Mutating a nanobody against an FHA domain-containing protein

The target, an FHA domain-containing protein from Microcoleaceae: MSSGFGSDPIFQARLTPDNAKLLVRNSSSANQKFPLSQIRAIIGRSDAPMSIADIDLTECKIDNKSAISRRHAVIEWVEGKLQIIDLDSTNGTFVNGKQLLTTAPRQPSSPEILKSGDIIKLGNIELEVIADG

The starting nanobody: QVQLVESGGGLVQAGGSLRLSCAASGFDTKFAYVHWYRQAPGKEREWVAAIILQNGKTHYADSVKGRFTISRDNAKNTVYLQMNSLKPEDTAVYYCNVEDFANVPFIPEYWGQGTQVTVSS

Predicted structure:
Amino acid sequence: MSSGFGSDPIFQARLTPDNAKLLVRNSSSANQKFPLSQIRAIIGRSDAPMSIADIDLTECKIDNKSAISRRHAVIEWVEGKLQIIDLDSTNGTFVNGKQLLTTAPRQPSSPEILKSGDIIKLGNIELEVIADG
Amino acid sequence: QVQLVESGGGLVQAGGSLRLSCAASGFDTKFAYVHWYRQAPGKEREWVAAIILQNGKTHYADSVKGRFTISRDNAKNTVYLQMNSLKPEDTAVYYCNVEDFANVPFIPEYWGQGTQVTVSS
């Protein structure tokens, strides 16, 4: 340990509304970035007037197919923390491979706190939480 | 009580302009998605435009893009529809509609009574 503390991997930027983004990792829209600057954002597939998503994954397709619900998840800032809630989506929401679950069918999940580097999977679409100034 | 009150309709010549208002009361509008719909006699109700009040993002039906502009005044809890280059086919009753996303997945929907727009040749 020659450099003391301050080594690169342990001093990542904190997530704030000004720097937090979702980076699309796969699909036809890979490398697209969505800012997380809103207090609350609906993630899903837009189908106006039936649904309008703030984070619109309509164009994110694998093999020309979408597994994203119209109102799939909500992502929000609560007391300075970024969190995600599954809105009883058809194909589920996963954070780092762990499915967000409810205590009852057809209910939203409990909130899951997100950190930089977390991988969110909505159906078949993978998004990375990044701090991108 | 939730109320949506449209105003600003009337008779106008083709090529003219009108500005519709939708005044909202009785709920917190911060997370509201506000839509305009219209219905001409004998036709199905048609979606026209939307604005997300949290961020101001707007969406338009193809038939009105470039001619209509939806906007907001959050201080007055009012949404506007500026209608320019009006055509006789824009003749309809225009309705304000709100989807309230404050308590997802419960998303209550509210409708106004409508305001008549008539565009003469």

The target site combines strand residues Pro35, Arg40, Ala41, Ile42, Val74 and Ile85 with loop residues Gln38, Ile39, Ser46, Ala48, Pro49, Ile52, Ala53, Asp54, Asp56, Arg71, Leu87, Gln107 and Pro108. Numbering runs sequentially along each chain, without an antibody scheme, and mutations are always in the nanobody. All structures and outcomes here are computed predictions, untested at the bench. Each step is compared with the current lead, initially the starting nanobody, which has no reliably modelled binding position.

Step 1. Phe31 to Tyr, His35 to Asp, Ile52 to Met and Ala102 to Gln together underperform in silico. Neither version settles convincingly on the target, so contacts cannot explain the difference.

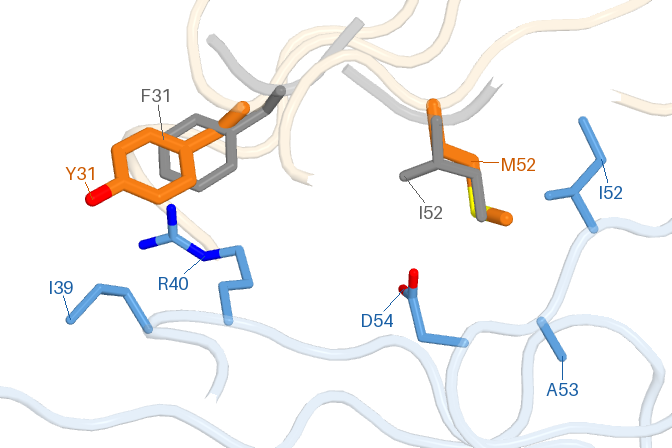
Ile52 to Met and Phe31 to Tyr (old side chains gray, new ones orange), with target Ile39, Arg40, Ile52, Ala53 and Asp54 in blue. These views use one predicted model apiece and draw its polar contacts as dashes; some don't hold up in repeat predictions, and the text doesn't count them.

Step 2. With Phe31 to Gln, Tyr33 to Glu, Ile52 to Val and Val104 to Gly, the nanobody is predicted to bind worse. Its placement is again too uncertain to interpret, and the starting sequence stays.

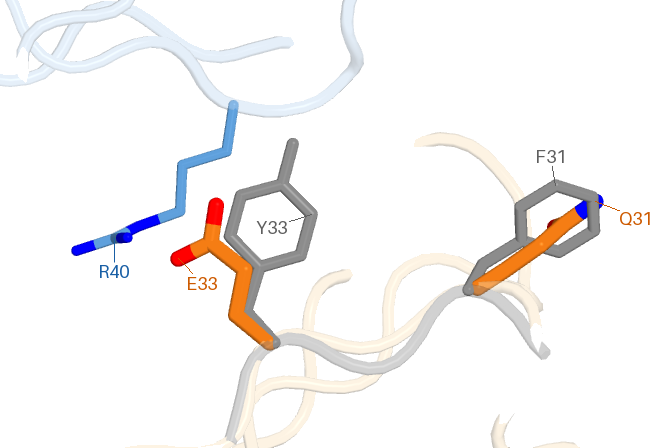
Tyr33 to Glu and Phe31 to Gln with target Arg40, the old binder overlaid on the new pose.

Step 3. Ile52 to Thr, Gln54 to Gly, Asn55 to Gly and Phe101 to Trp outperform the start in silico and become the current lead. A credible complex now appears. In CDR3, Trp101 lies against target Ile42, Arg71, Val74 and Leu87, a largely hydrophobic patch suited to a broad ring, while its backbone hydrogen-bonds to target Arg40. In CDR2, Thr52 touches the target's Ile52 and hydrogen-bonds to its Asp54, which isoleucine's side chain cannot do. The glycines contribute little contact but may let the loop bend. No single mutation can take the credit.

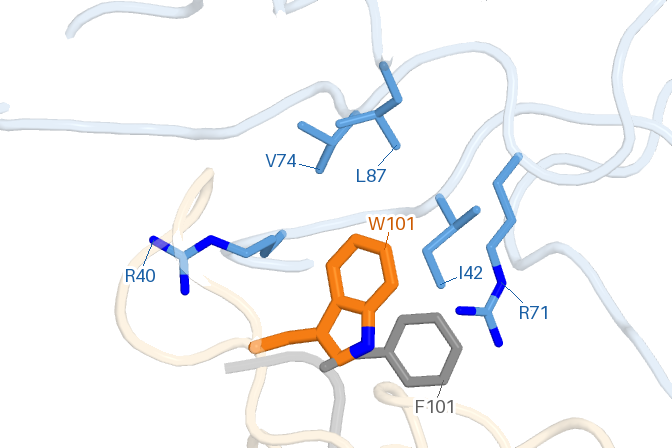
Phe101 to Trp with target Arg40, Ile42, Arg71, Val74 and Leu87.

Step 4. Gly56 to Leu, in CDR2, is predicted to bind worse and is dropped. The glycine has no lasting target contact, and with leucine the whole placement becomes uncertain. Perhaps the loop cannot accommodate a side chain here in this background.

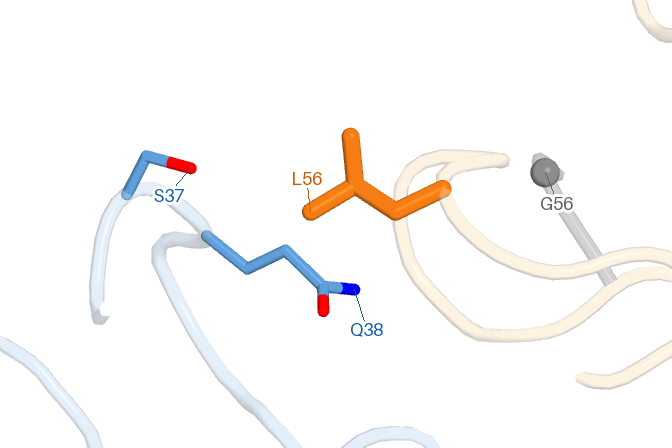
Gly56 to Leu with target Ser37 and Gln38.

Step 5. Tyr33 to His, in CDR1, outperforms the current lead in silico and is kept. Both rings rest on target Ile42 and Ile52, but histidine hydrogen-bonds to target Asp54, whereas tyrosine bonds to the backbone of target Ile52. Nanobody His35, Trp47 and Ala50 gain contact with target Pro49, Ala48 and Ile52 respectively, although Trp101 loses its backbone bond. The smaller ring plausibly lets this face sit closer.

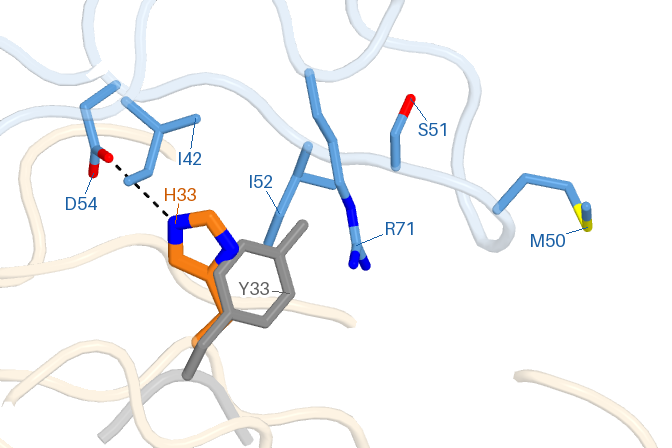
Tyr33 to His with target Ile42, Met50, Ser51, Ile52, Asp54 and Arg71.

Step 6. Pro105 to Leu, in CDR3, is predicted to bind better and carries forward. Either residue touches target Pro108, but Trp101 now regains its backbone bond to target Arg40. Removing proline's constraint may help the loop settle.

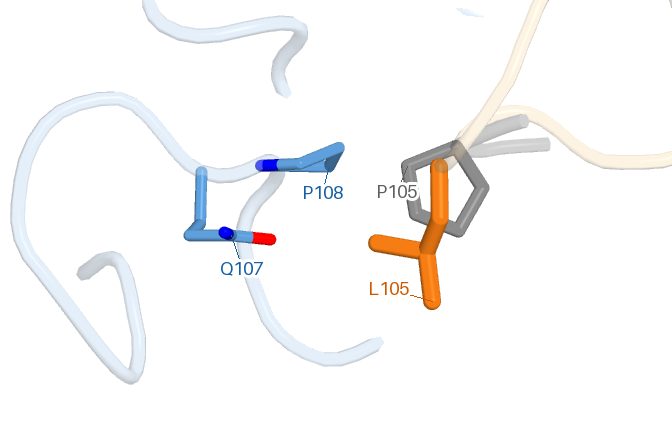
Pro105 to Leu with target Gln107 and Pro108.

Step 7. Combining Phe31 to Met, Ile51 to Val, Leu53 to Ser and Leu105 to Glu gives a design that badly underperforms in silico. Positions 31, 51 and 105 keep their partners. Ser53 hydrogen-bonds to target Gln38 and Asp54 but gives up leucine's packing against target Arg40, Ile42 and Asp54. Exposed hydrogen bonds compete with water and may not repay that loss, though the other mutations could also contribute. The lead stands.

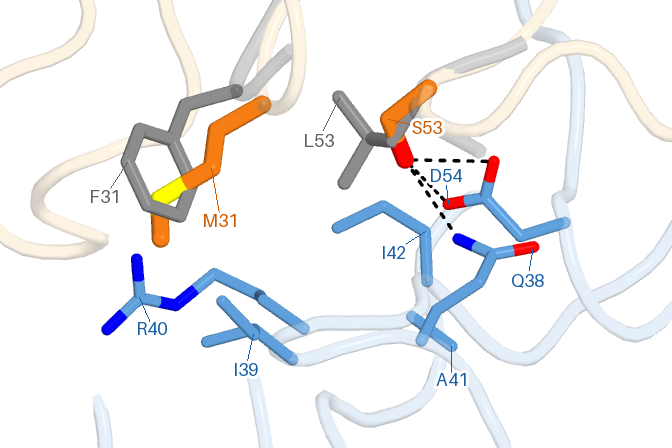
Leu53 to Ser and Phe31 to Met with target Gln38, Ile39, Arg40, Ala41, Ile42 and Asp54.

Step 8. His35 to Glu, Leu53 to Tyr, Trp101 to Phe and Ala102 to Ile are predicted to bind far worse and are discarded. No dependable complex remains. All the replaced residues engage the target in the lead: His35 at target Pro49, Ala102 through its backbone at target Arg40, and Leu53 and Trp101 around target Ile42. The damage cannot be apportioned.

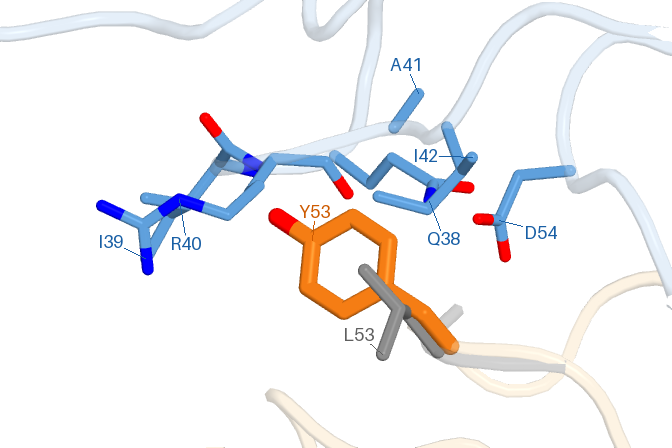
Leu53 to Tyr, overlaid on the earlier pose, with target Gln38, Ile39, Arg40, Ala41, Ile42 and Asp54.

Step 9. His33 to Asn, Gly56 to Leu, Ala102 to Gly and Val104 to Ile jointly outperform in silico, making a new lead. Leu56 now lies against target Gln38 and Asp54, and the backbones of Gly54, Gly55 and Leu56 hydrogen-bond to that aspartate, while Leu53 lets go of it. Asn33 retains only target Ile52, and Gly102 loses the bond to target Arg40. Ile104 keeps target Pro108 and trades target Val74 and Leu87 for Ile85. Backbone NH groups cradling a carboxylate could explain the gain. Since Leu56 hurts in step 4, its effect probably depends on its surroundings.

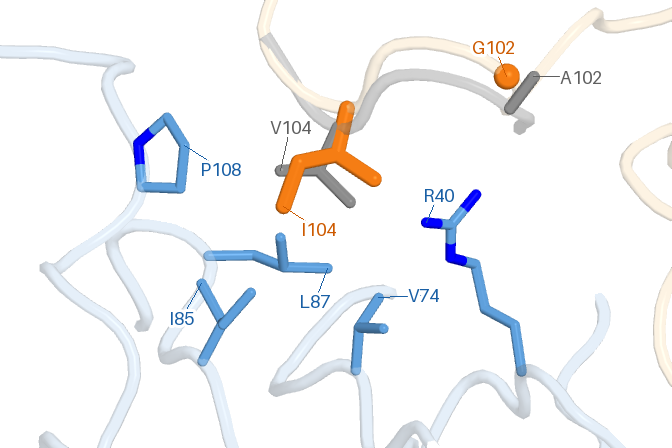
Val104 to Ile and Ala102 to Gly with target Arg40, Val74, Ile85, Leu87 and Pro108.

Step 10. The set Leu53 to Val, Gly54 to Met, Leu56 to Tyr and Trp101 to Glu is predicted to bind much worse and is rejected. The model can no longer place the nanobody reliably. Glutamate is an unlikely substitute for a ring covering hydrophobic residues, even with target Arg71 nearby, but the loop around target Asp54 is also heavily altered.

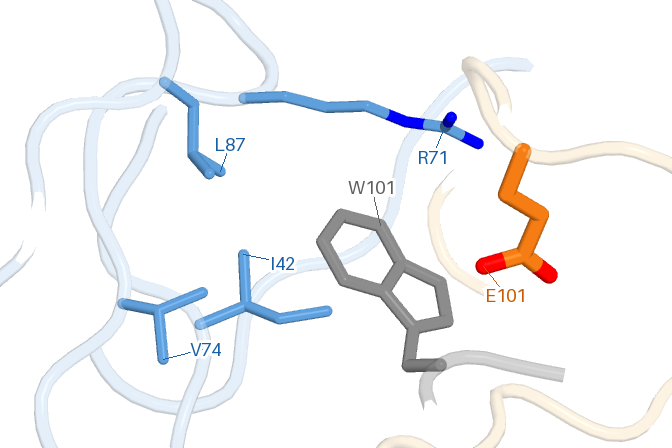
Trp101 to Glu, overlaid on the earlier pose, with target Ile42, Arg71, Val74 and Leu87.

Step 11. Lys57 to Gln with Leu105 to Ala outperforms in silico, and both are retained. Gln57 still touches target Asp54 and Asp56 but exchanges lysine's salt bridge to the latter for a hydrogen bond to the backbone of the former. Ala105 still reaches target Pro108, while Gly102 gains a backbone bond to target Arg40 and Ile104 leans on that arginine. The salt bridge and the bulk at 105 both appear dispensable.

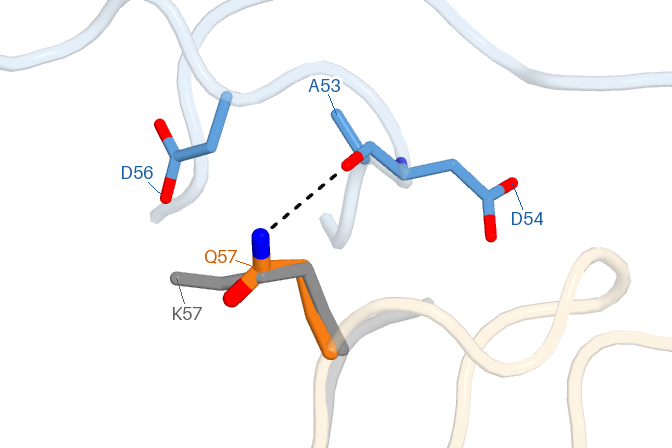
Lys57 to Gln with target Ala53, Asp54 and Asp56.

Step 12. Phe31 to Ser, Leu56 to Phe, Ile104 to Val and Ile107 to Glu underperform by a wide margin in silico, leaving the lead unchanged. The complex becomes too uncertain to read. Possible causes include losing Phe31's cover over target Ile39 and Arg40, crowding target Asp54, and shortening Ile104 beside target Ile85 and Leu87. Ile107 only grazes target Arg71 in the lead.

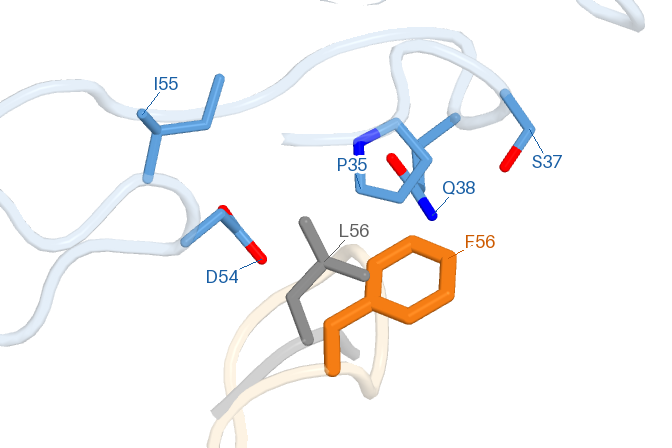
Leu56 to Phe, overlaid on the earlier pose, with target Pro35, Ser37, Gln38, Asp54 and Ile55.

Step 13. With Lys30 to Arg, Val34 to Thr and the nanobody's Pro108 to Lys, the design is predicted to bind better and becomes the current lead. In CDR1, Arg30 rests against target Ile39, which lysine only brushes. Positions 34 and 108 stay off the target, and Gly102 and Ile104 lose the interactions with target Arg40 gained in step 11. The contacts explain this result only partly.

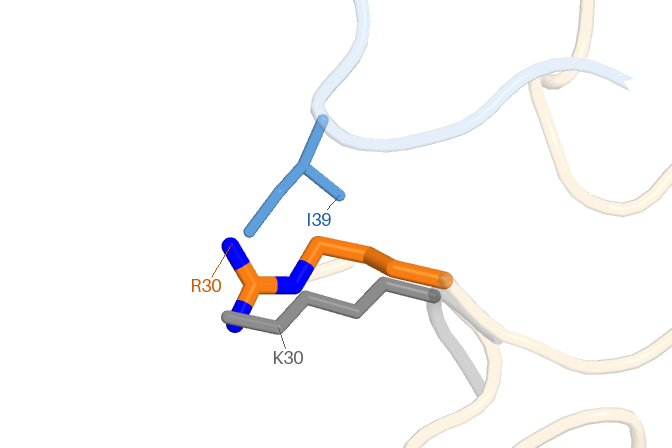
Lys30 to Arg with target Ile39.

Step 14. Gly54 to Asn underperforms in silico and is not kept. Asn54 preserves the backbone bond to target Asp54 and adds contact with it and with target Gln38. Leu53 regains a backbone bond to the aspartate, but Gly55 and Leu56 lose theirs, and Leu56 stops packing there. Glycine probably permits a turn that fits the carboxylate better.

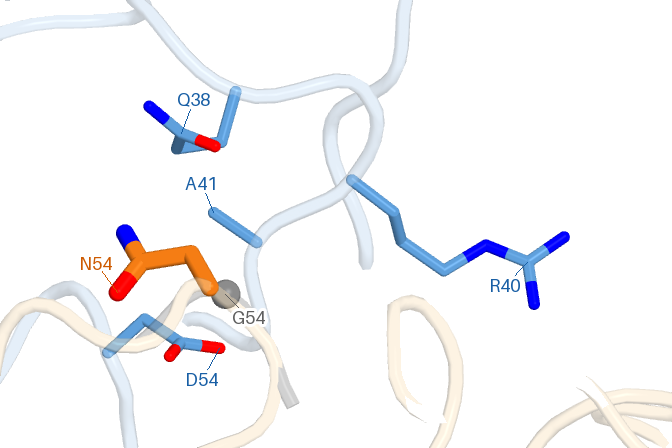
Gly54 to Asn with target Gln38, Arg40, Ala41 and Asp54.

Step 15. Leu56 to Gly, Trp101 to Phe and Ala105 to Leu, all returns to earlier residues, are predicted to bind far worse, so the lead holds. Gly56 loses target Gln38 and the bond to target Asp54. Phe101 keeps its backbone bond and target Ile42 and Arg71, but falls short of target Val74 and Leu87. Position 105 still meets target Pro108, making the other two mutations the likelier causes.

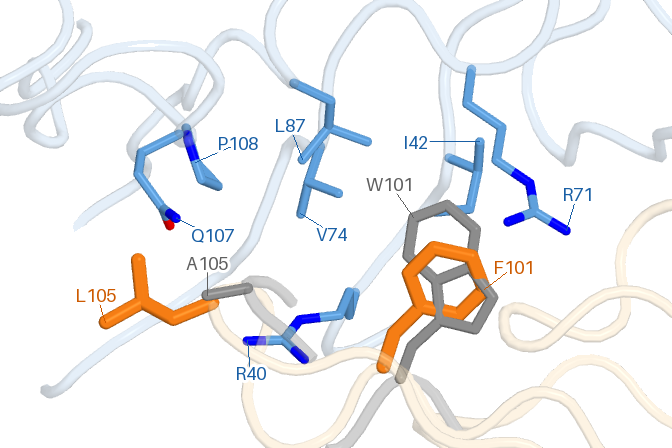
Trp101 to Phe and Ala105 to Leu with target Arg40, Ile42, Arg71, Val74, Leu87, Gln107 and Pro108.

Step 16. Asn33 to Gln, Thr52 to Met, Gly55 to Arg and Gln57 to Thr sharply underperform in silico and are dropped. Positions 52, 55, 56 and 57 all lose their hydrogen bonds to target Asp54, although Met52 keeps threonine's packing partners. Gln33 makes only glancing contact. Trp47 gains target Ile52, but Ala50 loses it and His35 leaves target Pro49. Dismantling the network around the aspartate is the most plausible explanation.

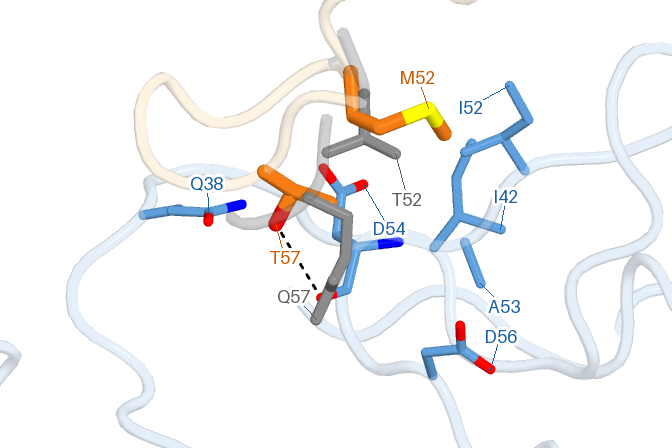
Thr52 to Met and Gln57 to Thr with target Gln38, Ile42, Ile52, Ala53, Asp54 and Asp56.

The best design overall comes from step 13 and carries the mutations retained from steps 3, 5, 6, 9, 11 and 13, with positions 33 and 105 each changed twice. It has a confidently modelled interface and is predicted to bind far better than the start.

Its sequence: QVQLVESGGGLVQAGGSLRLSCAASGFDTRFANTHWYRQAPGKEREWVAAITLGGLQTHYADSVKGRFTISRDNAKNTVYLQMNSLKPEDTAVYYCNVEDWGNIAFIKEYWGQGTQVTVSS

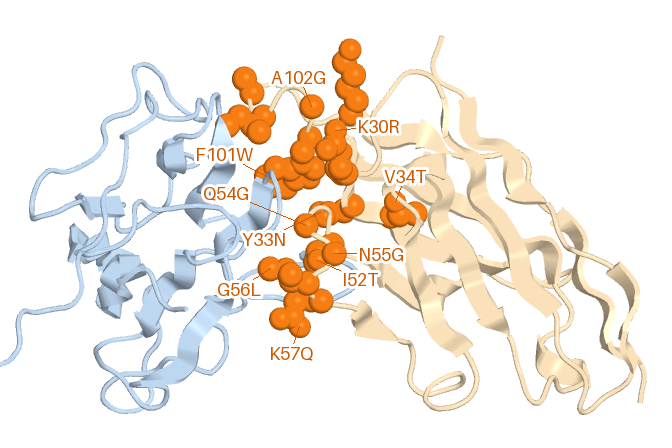
The final complex, target pale blue and nanobody pale orange, with side chains that differ from the start as orange spheres.

The predictions favor a binder that covers the target's hydrophobic patch and wraps its Asp54. For the patch, that means a large aromatic, Trp101, spanning target Ile42, Val74, Leu87 and Arg71, with its backbone bonded to target Arg40 and Glu99 forming a salt bridge to target Arg71. For the aspartate, it means a small hydroxyl at nanobody position 52, glycines at 54 and 55, and Leu56 and Gln57 completing the hydrogen-bonding loop.

Around these, the models favor hydrophobic Phe31 and Leu53 against target Arg40, Ile104 against target Ile85, and Arg30 beside target Ile39. A polar residue smaller than tyrosine suits position 33, alongside His35, Trp47, Ala50 and His59 on the target's Ala48 to Ile52 stretch. Alanine is enough at 105.

The predictions argue against adding side chains to the glycine turn, shrinking Trp101, or replacing hydrophobic contacts with polar or acidic ones. Most of that evidence comes from combined mutations, so it says more about the overall pattern than about any single residue.